# Nanobody variants against a DUF3775 domain-containing protein

The target was a DUF3775 domain-containing protein from Pseudomonadota, or possibly one domain of it.

Target sequence: MLDISNAKIAQVIMLSREGKMAEGQLHGFIANLNEDEQASLVAVMWIGREDFDPEDLAEAKRTALAEASAPTEEYLSNQPLLADYLESGLDALGVDVTEAEADVMRR

Starting nanobody sequence: EVQLVESGGRLVRTGGSLRLSCAASGRTPRLAVVGWFRQAPGKEREVVAAIKSKSGKTWHADFVKGRFTISRDNAKNTVYLQMNSLKPEDTAVYYCAAERKFFGIDPFAYWGQGTQVTVSS

Co-folded model of the target and the binder:
């Protein structure tokens, strides 16, 4: 179970794809997420990178909470493939964020 | 510890083709992803393509789609970048890099020394 909304994940994906121009916004957005939201975000990224299978989401979230050695915003914003990892992770989990991504673009 | 060595960079003409190789060595590699990056003079390093170690699924940057293909040969522990339809804008030092599984402050913590690709008009 993800502790972060589809809209928030979609926002991270969109900011990550804007690259260096949005780097501060991405960093700030992730830093303002609570601990459970951040752990869900890391877990989705790890599933997309294939560190964990999608069936192991709970273990991935638990590992993210227990083993963080740096602020989550630093860890995730330094990932050059963050957007693609998150999309792959959501796809593996069967989560469709297409509508949430479209809503973010309409703002 | 993983060591990465690139080879194959040279001078080619516009429209030409070139294949880069990245040989990986090391005792117990725990790599999640192997990728190719490039850096042109005066520009920041950018990711070109990547391949996931477990599934072999590939990713390519939009600026190289249809022209570049990442692949691997597990028997040789080698990752390749096939570059077709080369343009002068592809001139750069190309780096092989690898990302380990799980936490690490630096994504893509392992880097080769780079190989120069120059595309002439």
């Amino acid at each position: 179970m993800l502790d972060i909304s589809n809209a928030k994940i979609a926002q991270v994906i969109m900011l990550s794809r804007e690259g260096k121009m949005a780097e501060g916004q991405l960093h700030g957005f992730i830093a303002n997420l609570n601990e459970d939201e951040q752990a869900s975000l890391v877990a989705v990224m790890w599933i997309g990178r294939e560190d964990f299978d999608p069936e192991d989401l709970a273990e991935a979230k638990r590992t993210a909470l227990a083993e963080a050695s740096a602020p989550t915003e630093e860890y995730l914003s330094n990932q050059p493939l963050l957007a693609d990892y998150l999309e792959s992770g959501l796809d593996a989990l069967g989560v469709d964020v297409t509508e949430a991504e479209a809503d973010v673009m309409r703002r | 510890e993983v060591q990465l060595v690139e080879s194959g960079g040279r001078l080619v003409r516009t429209g030409g083709s070139l294949r880069l190789s990245c040989a990986a060595s090391g005792r117990t590699p725990r790599l999640a992803v192997v990728g190719w990056f490039r850096q042109a003079p005066g520009k920041e390093r950018e990711v070109v393509a990547a391949i996931k170690s477990k599934s072999g699924k590939t990713w390519h940057a939009d600026f190289v789609k249809g022209r570049f293909t990442i692949s691997r040969d597990n028997a040789k522990n080698t990752v390749y970048l096939q570059m077709n339809s080369l343009k002068p804008e592809d001139t750069a030092v190309y780096y092989c890099a690898a990302e380990r599984k799980f936490f690490g402050i630096d994504p893509f913590a392992y880097w080769g020394q780079g190989t120069q690709v120059t595309v002439s008009s």

The site spanned helices and loops of the target, including an acidic loop bearing Glu50, Asp51 and Asp53, a helical surface around Trp46, Ala64 and Tyr75, and a loop from Gln79 to Leu81. Numbering is sequential along each chain and follows no antibody scheme. All structures and binding outcomes here were computed, and none was measured. Each design was made from, and compared with, the best so far, called the baseline.

## CDR2 and the acidic loop

The first design changed binder lysine 54 to asparagine. The lysine lay against the target's Glu50 and formed a salt bridge with Asp53. With this replacement in place, the binder was predicted to fall far short of the baseline. No reliable pose emerged, but a shorter, neutral side chain would presumably forfeit the attraction to this acidic loop.

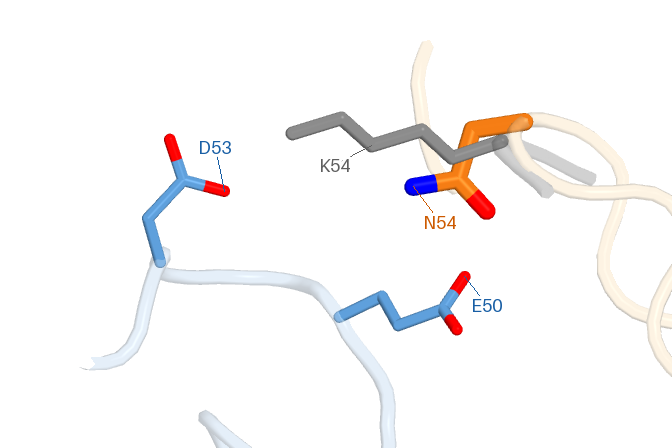
Lysine 54 to asparagine, overlaid on the earlier pose, with the old side chain gray, the new one orange and target Glu50 and Asp53 blue. Throughout, dashed lines are the polar contacts of just the one model drawn; a bond that most other predictions lack is treated as absent in the text.

Binder serine 55, which hydrogen-bonded to the target's Glu50 through both backbone and side chain, was next changed to asparagine. Once this replacement was made, the binder was expected to hold the target far more loosely. Its position was uncertain, although the longer amide may have been unable to reproduce the close geometry of the hydroxyl.

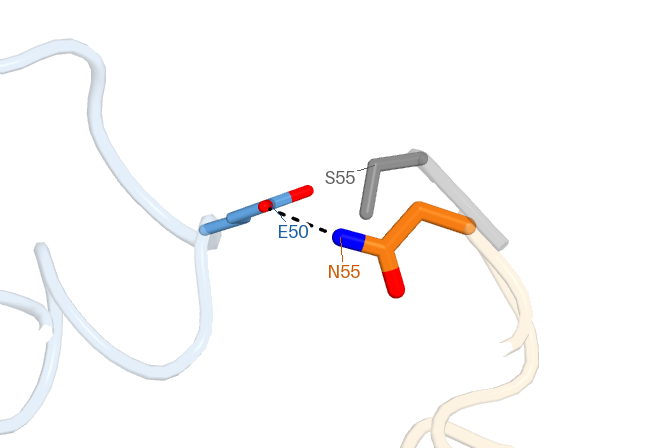
Serine 55 to asparagine, beside target Glu50.

One design combined alanine 50 to tyrosine, serine 55 to valine and proline 107 to leucine. On the target, the alanine grazed Leu81, the serine bonded to Glu50, and the proline rested on Asn78, Gln79 and Pro80. Predicted binding dropped sharply, leaving no dependable pose. Added bulk or the missing hydroxyl could have contributed, but their effects were inseparable.

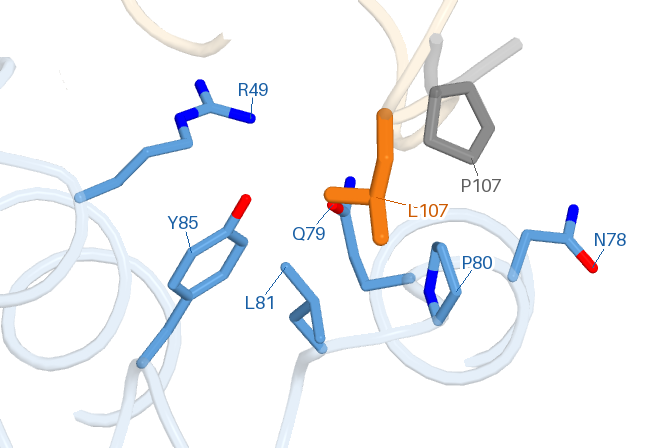
Proline 107 to leucine, overlaid on the earlier pose, with target residues including Asn78, Gln79 and Pro80.

Changing binder lysine 54 to proline again removed the side chain that met the target's Glu50 and Asp53. With proline in place, the modelled binder greatly underperformed the baseline and could not be placed with confidence. Proline may have distorted CDR2, but loss of the positive charge would account for both this result and that with asparagine.

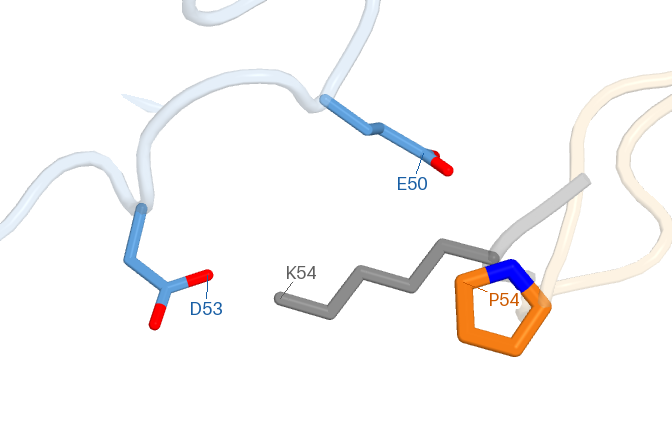
Lysine 54 to proline, overlaid on the earlier pose beside target Glu50 and Asp53.

## CDR3 and the helical surface

The next design joined lysine 54 to serine, phenylalanine 103 to tyrosine and phenylalanine 108 to leucine. The lysine paired with the target's Asp53, binder Phe103 lay among Trp46, Ala64, Glu67, Ala68 and Tyr75, and binder Phe108 covered Pro80. Once these replacements were made, predicted binding was much looser, with no trustworthy pose. Losing the lysine was a plausible cause, given the earlier designs, although this combination did not isolate it.

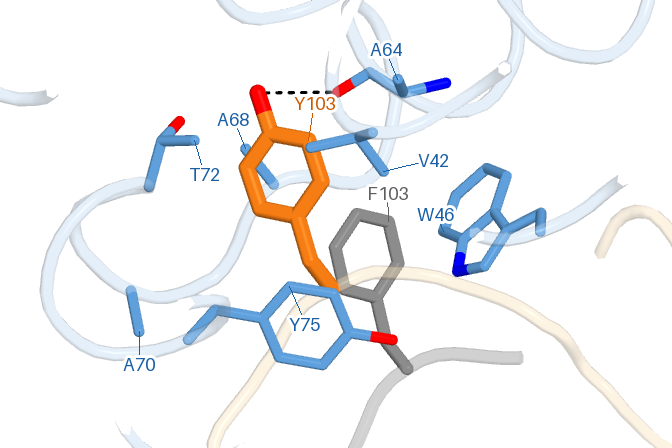
Phenylalanine 103 to tyrosine, with target residues including Trp46, Ala64, Ala68 and Tyr75.

Binder phenylalanine 102 was then changed to asparagine. It had leaned on the target's Asp51 and Phe52, while its backbone hydrogen-bonded to Arg49, Asp51 and Tyr75. Computed binding went down. The asparagine only brushed Asp51, and the backbone bonds disappeared. Binder Val47 reached target Pro80, but binder Ala32 left Arg49, and binder Phe103 lost Ala64 and Glu67. These scattered changes suggested that CDR3 had settled differently against the target.

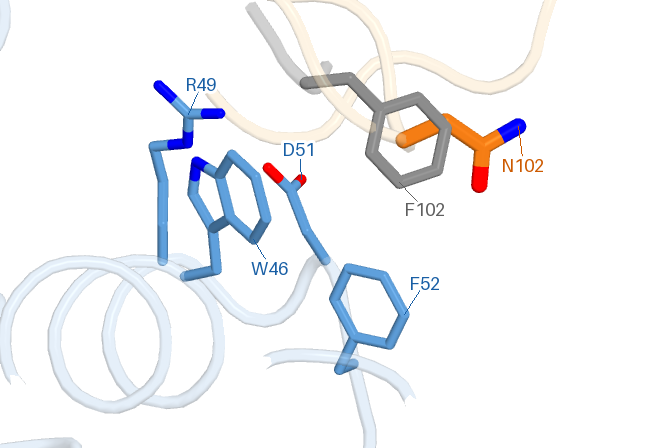
Phenylalanine 102 to asparagine, with target Trp46, Arg49, Asp51 and Phe52.

Phenylalanine 103 to tyrosine was also tried alone, altering the binder ring that sat among the target's Trp46, Ala64, Glu67, Ala68 and Tyr75. With tyrosine in place, the binder was predicted to outperform the baseline, and the replacement was carried forward. The ring kept those neighbours and added a hydrogen bond to the backbone of Ala64. Its hydroxyl probably supplied a polar anchor without sacrificing the aromatic fit.

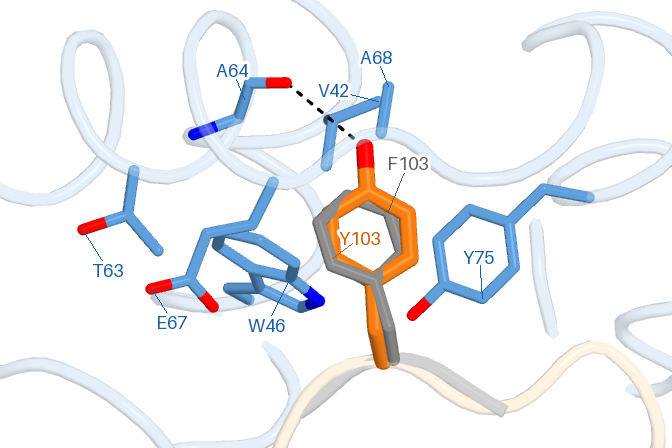
Phenylalanine 103 to tyrosine, with target residues including Trp46, Ala64, Glu67 and Tyr75.

On this baseline, binder phenylalanine 102 was changed to glycine. The phenylalanine contacted the target's Asp51 and Phe52, with backbone bonds to Arg49 and Asp51. Once glycine was introduced, the modelled binder bound far more tightly and became the baseline. Gly102 kept those bonds and added one to target Tyr75, while binder Phe108 gained contact with Leu81. Since asparagine had also removed the ring, the benefit probably came from glycine's particular smallness or flexibility, which could let the backbone seat closely.

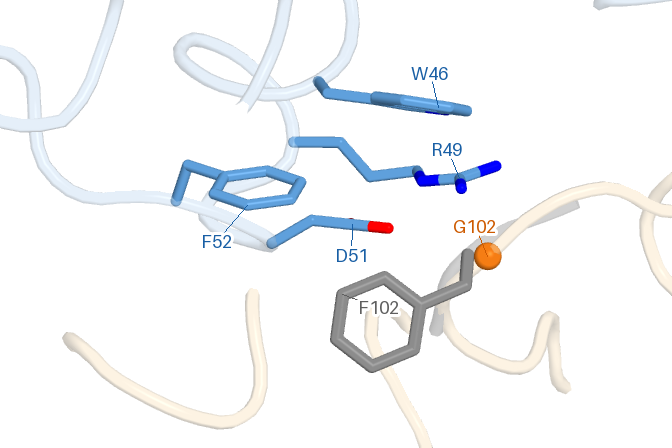
Phenylalanine 102 to glycine, with target Trp46, Arg49, Asp51 and Phe52.

Glycine 104 to serine altered a binder residue that only skimmed the target's Tyr75. Predicted binding stayed about level, and the baseline was retained. The serine made glancing contact with Tyr75 and Gln79, suggesting room for a small side chain but little for it to grip.

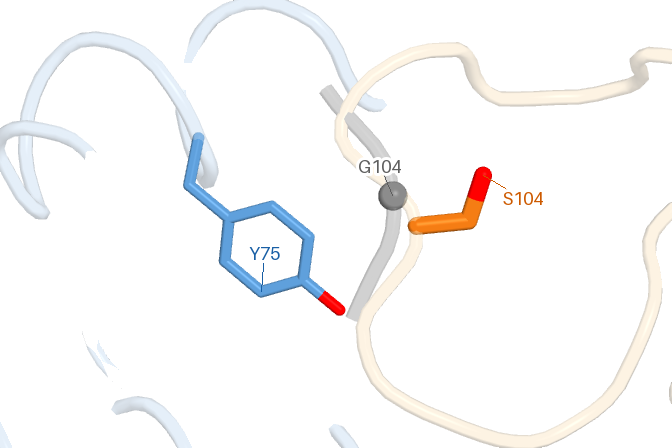
Glycine 104 to serine, beside target Tyr75.

Binder isoleucine 105, which lay against the target's Glu74, was changed to phenylalanine. With this replacement in place, the binder roughly matched the baseline in predicted binding and did not displace it. The ring merely grazed target Tyr75, while binder Tyr103 picked up Val42. The larger side chain apparently found no pocket to fill.

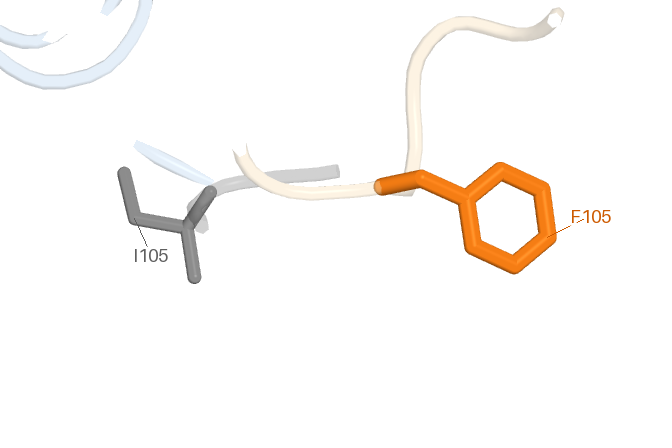
Isoleucine 105 to phenylalanine, with the earlier binder overlaid on the new pose.

## Contacts around the target's Arg49 and Pro80

Another design changed binder tryptophan 59, glutamate 99 and lysine 101 each to histidine. On the target, the tryptophan covered Leu81 and Asp84, the glutamate formed a salt bridge with Arg49 and a hydrogen bond with Tyr85, and the lysine lay along Asp51. Once the histidines were introduced, binding was predicted to be far looser, and no pose was convincing. Charge complementarity and packing may both have suffered, but no single replacement could be blamed.

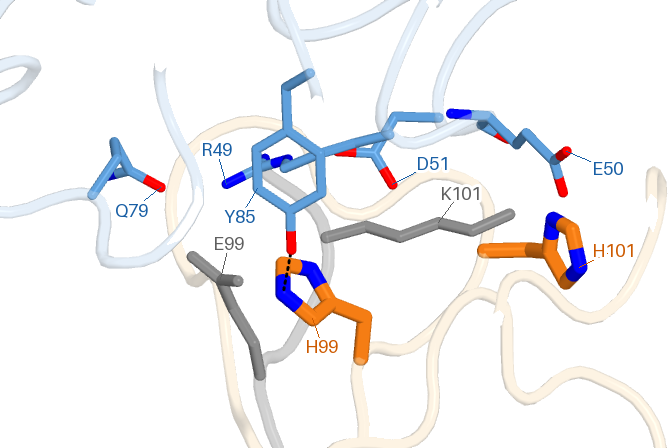
Glutamate 99 and lysine 101 to histidine, with target residues including Arg49, Asp51 and Tyr85.

Phenylalanine 108 to serine replaced a binder ring that rested on the target's Pro80 and Leu81. Computed binding fell steeply. Serine made no lasting contact, and binder Pro107 lost target Gln79 and Pro80, although binder Tyr103 gained Val42. A small polar residue probably could not cover this nonpolar patch or support the neighbouring proline.

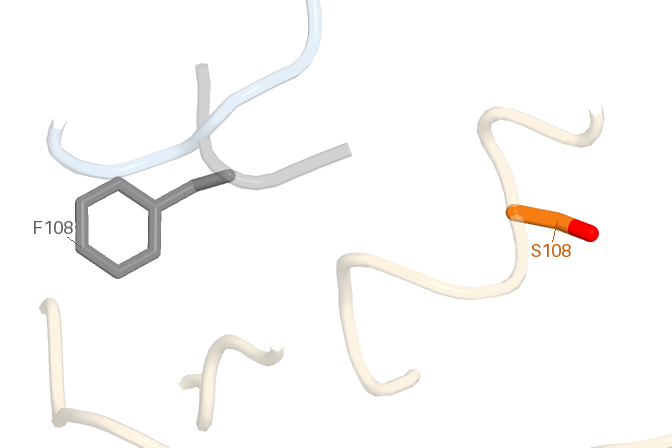
Phenylalanine 108 to serine, with the earlier binder overlaid on the new pose.

Glycine 104 to arginine, isoleucine 105 to valine and proline 107 to isoleucine came together in CDR3. The glycine had brushed the target's Tyr75, the isoleucine met Glu74, and the proline contacted Asn78, Gln79 and Pro80. With these in place, the binder was predicted to underperform the baseline badly. No reliable pose was available to explain why, though a bulky arginine or the loss of proline's rigidity might have disturbed the loop.

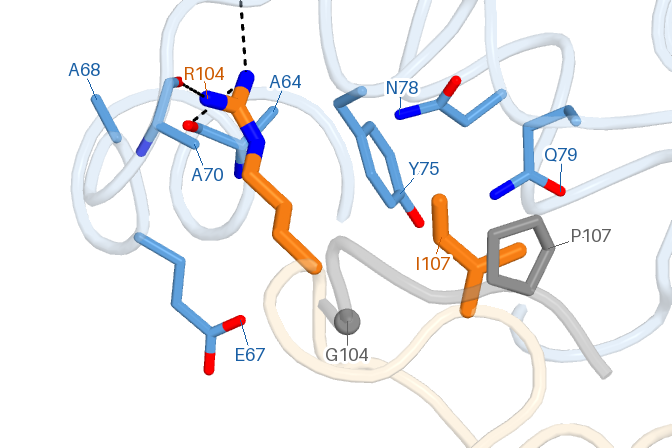
Glycine 104 to arginine and proline 107 to isoleucine, with target residues including Tyr75, Asn78 and Gln79.

A further design combined valine 33 to isoleucine, glycine 102 to proline and phenylalanine 108 to leucine. The valine touched the target's Arg49 and Tyr85, the glycine backbone bonded to Arg49, Asp51 and Tyr75, and the phenylalanine covered Pro80 and Leu81. Once these were introduced, the binder was expected to bind much more weakly, and its placement was unresolved. Proline restricts the backbone and lacks an amide hydrogen, making it a reasonable but unproven suspect.

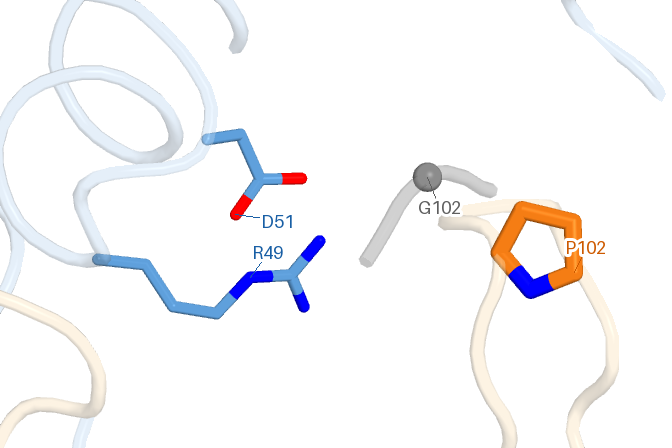
Glycine 102 to proline, overlaid on the earlier pose beside target Arg49 and Asp51.

Proline 29 to serine, glycine 104 to serine and phenylalanine 108 to isoleucine were then combined. The proline, in CDR1, had no persistent target contact, the glycine skimmed the target's Tyr75, and the phenylalanine lay on Pro80 and Leu81. Predicted binding went up, and all three replacements entered the baseline.

Binder Ser29 made no lasting contact, Ser104 still grazed Tyr75, and Ile108 kept only Pro80. Elsewhere in the binder, Arg100 gained a backbone hydrogen bond to target Arg49, Glu99 shifted its packing from Arg49 to Tyr85, Tyr103 reached Val42, and Pro107 lost Pro80. CDR3 may have settled more favorably, but no replacement could take sole credit, and serine 104 alone had made little difference.

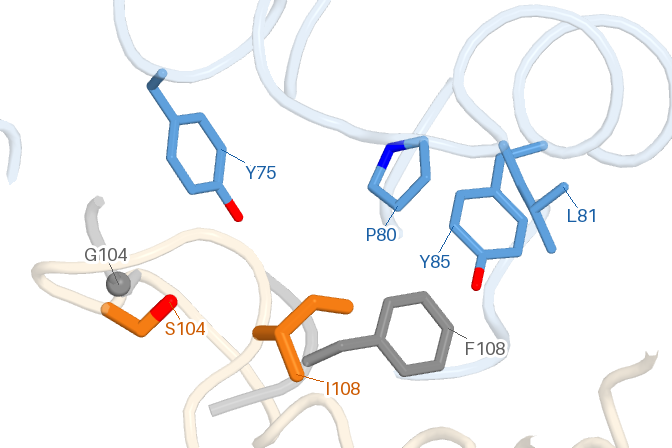
Phenylalanine 108 to isoleucine and glycine 104 to serine, with target Tyr75, Pro80, Leu81 and Tyr85.

Alanine 32 to proline changed a CDR1 residue that sat against the target's Arg49. With proline in place, the modelled binder underperformed the baseline. Pro32 still met Arg49, and binder Glu99 regained packing there, but binder Lys54 lost its contact with Glu50, and binder Tyr103 lost both Val42 and its bond to Ala64. A stiffer CDR1 may have shifted the other loops.

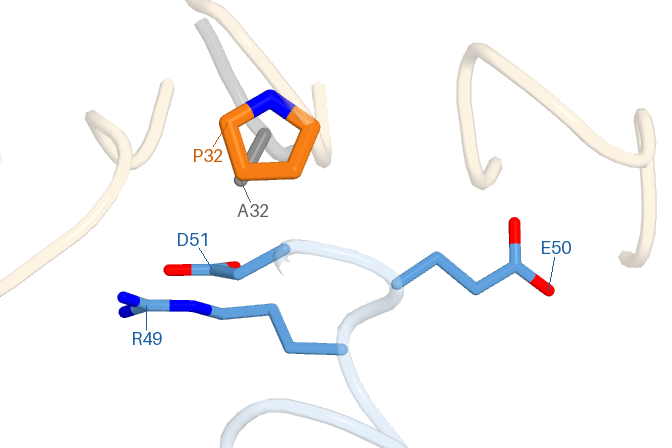
Alanine 32 to proline, with target Arg49, Glu50 and Asp51.

## The interface as a whole

The best design carried proline 29 to serine, phenylalanine 102 to glycine, phenylalanine 103 to tyrosine, glycine 104 to serine and phenylalanine 108 to isoleucine. It was predicted to bind far better than the starting nanobody, with a confidently modelled interface.

Final nanobody sequence: EVQLVESGGRLVRTGGSLRLSCAASGRTSRLAVVGWFRQAPGKEREVVAAIKSKSGKTWHADFVKGRFTISRDNAKNTVYLQMNSLKPEDTAVYYCAAERKGYSIDPIAYWGQGTQVTVSS

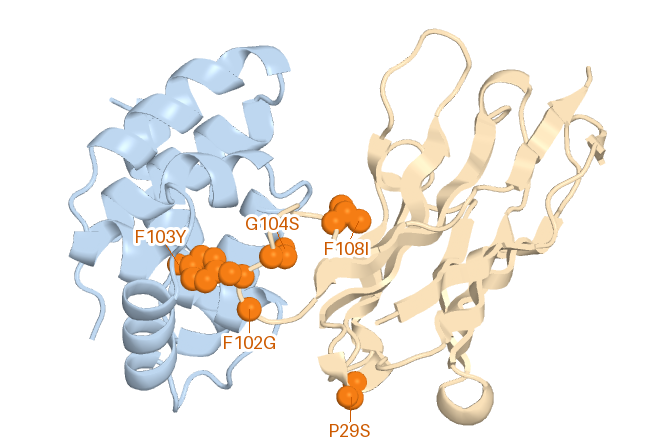
The whole final complex, with the target pale blue, the binder pale orange and side chains that differ from the start as orange spheres.

At the target's acidic loop, the predictions favored a positive charge at binder position 54 and a small hydroxyl at 55. In CDR3 they favored glycine at 102, whose backbone bonded to target Arg49, Asp51 and Tyr75, and tyrosine at 103, which combined aromatic packing with a hydrogen bond to target Ala64. Binder position 108 appeared to need a hydrophobic side chain over target Pro80. Phenylalanine and isoleucine both served, while leucine appeared only in unfavorable combinations and could not be judged alone.

The best design also retained binder Trp59 against target Leu81 and Asp84, binder Pro107 against Asn78 and Gln79, and salt bridges from binder Glu99 and Glu44 to target Arg49 and Lys20, respectively, although none of these residues was tested singly. Binder positions 104 and 105 tolerated serine and phenylalanine, respectively. The predictions argued against asparagine at 54, 55 or 102, proline at 32 or 54, and serine at 108. Overall, they favored matched charges and a closely seated CDR3 backbone, with nonpolar side chains where the target offered a surface to receive them.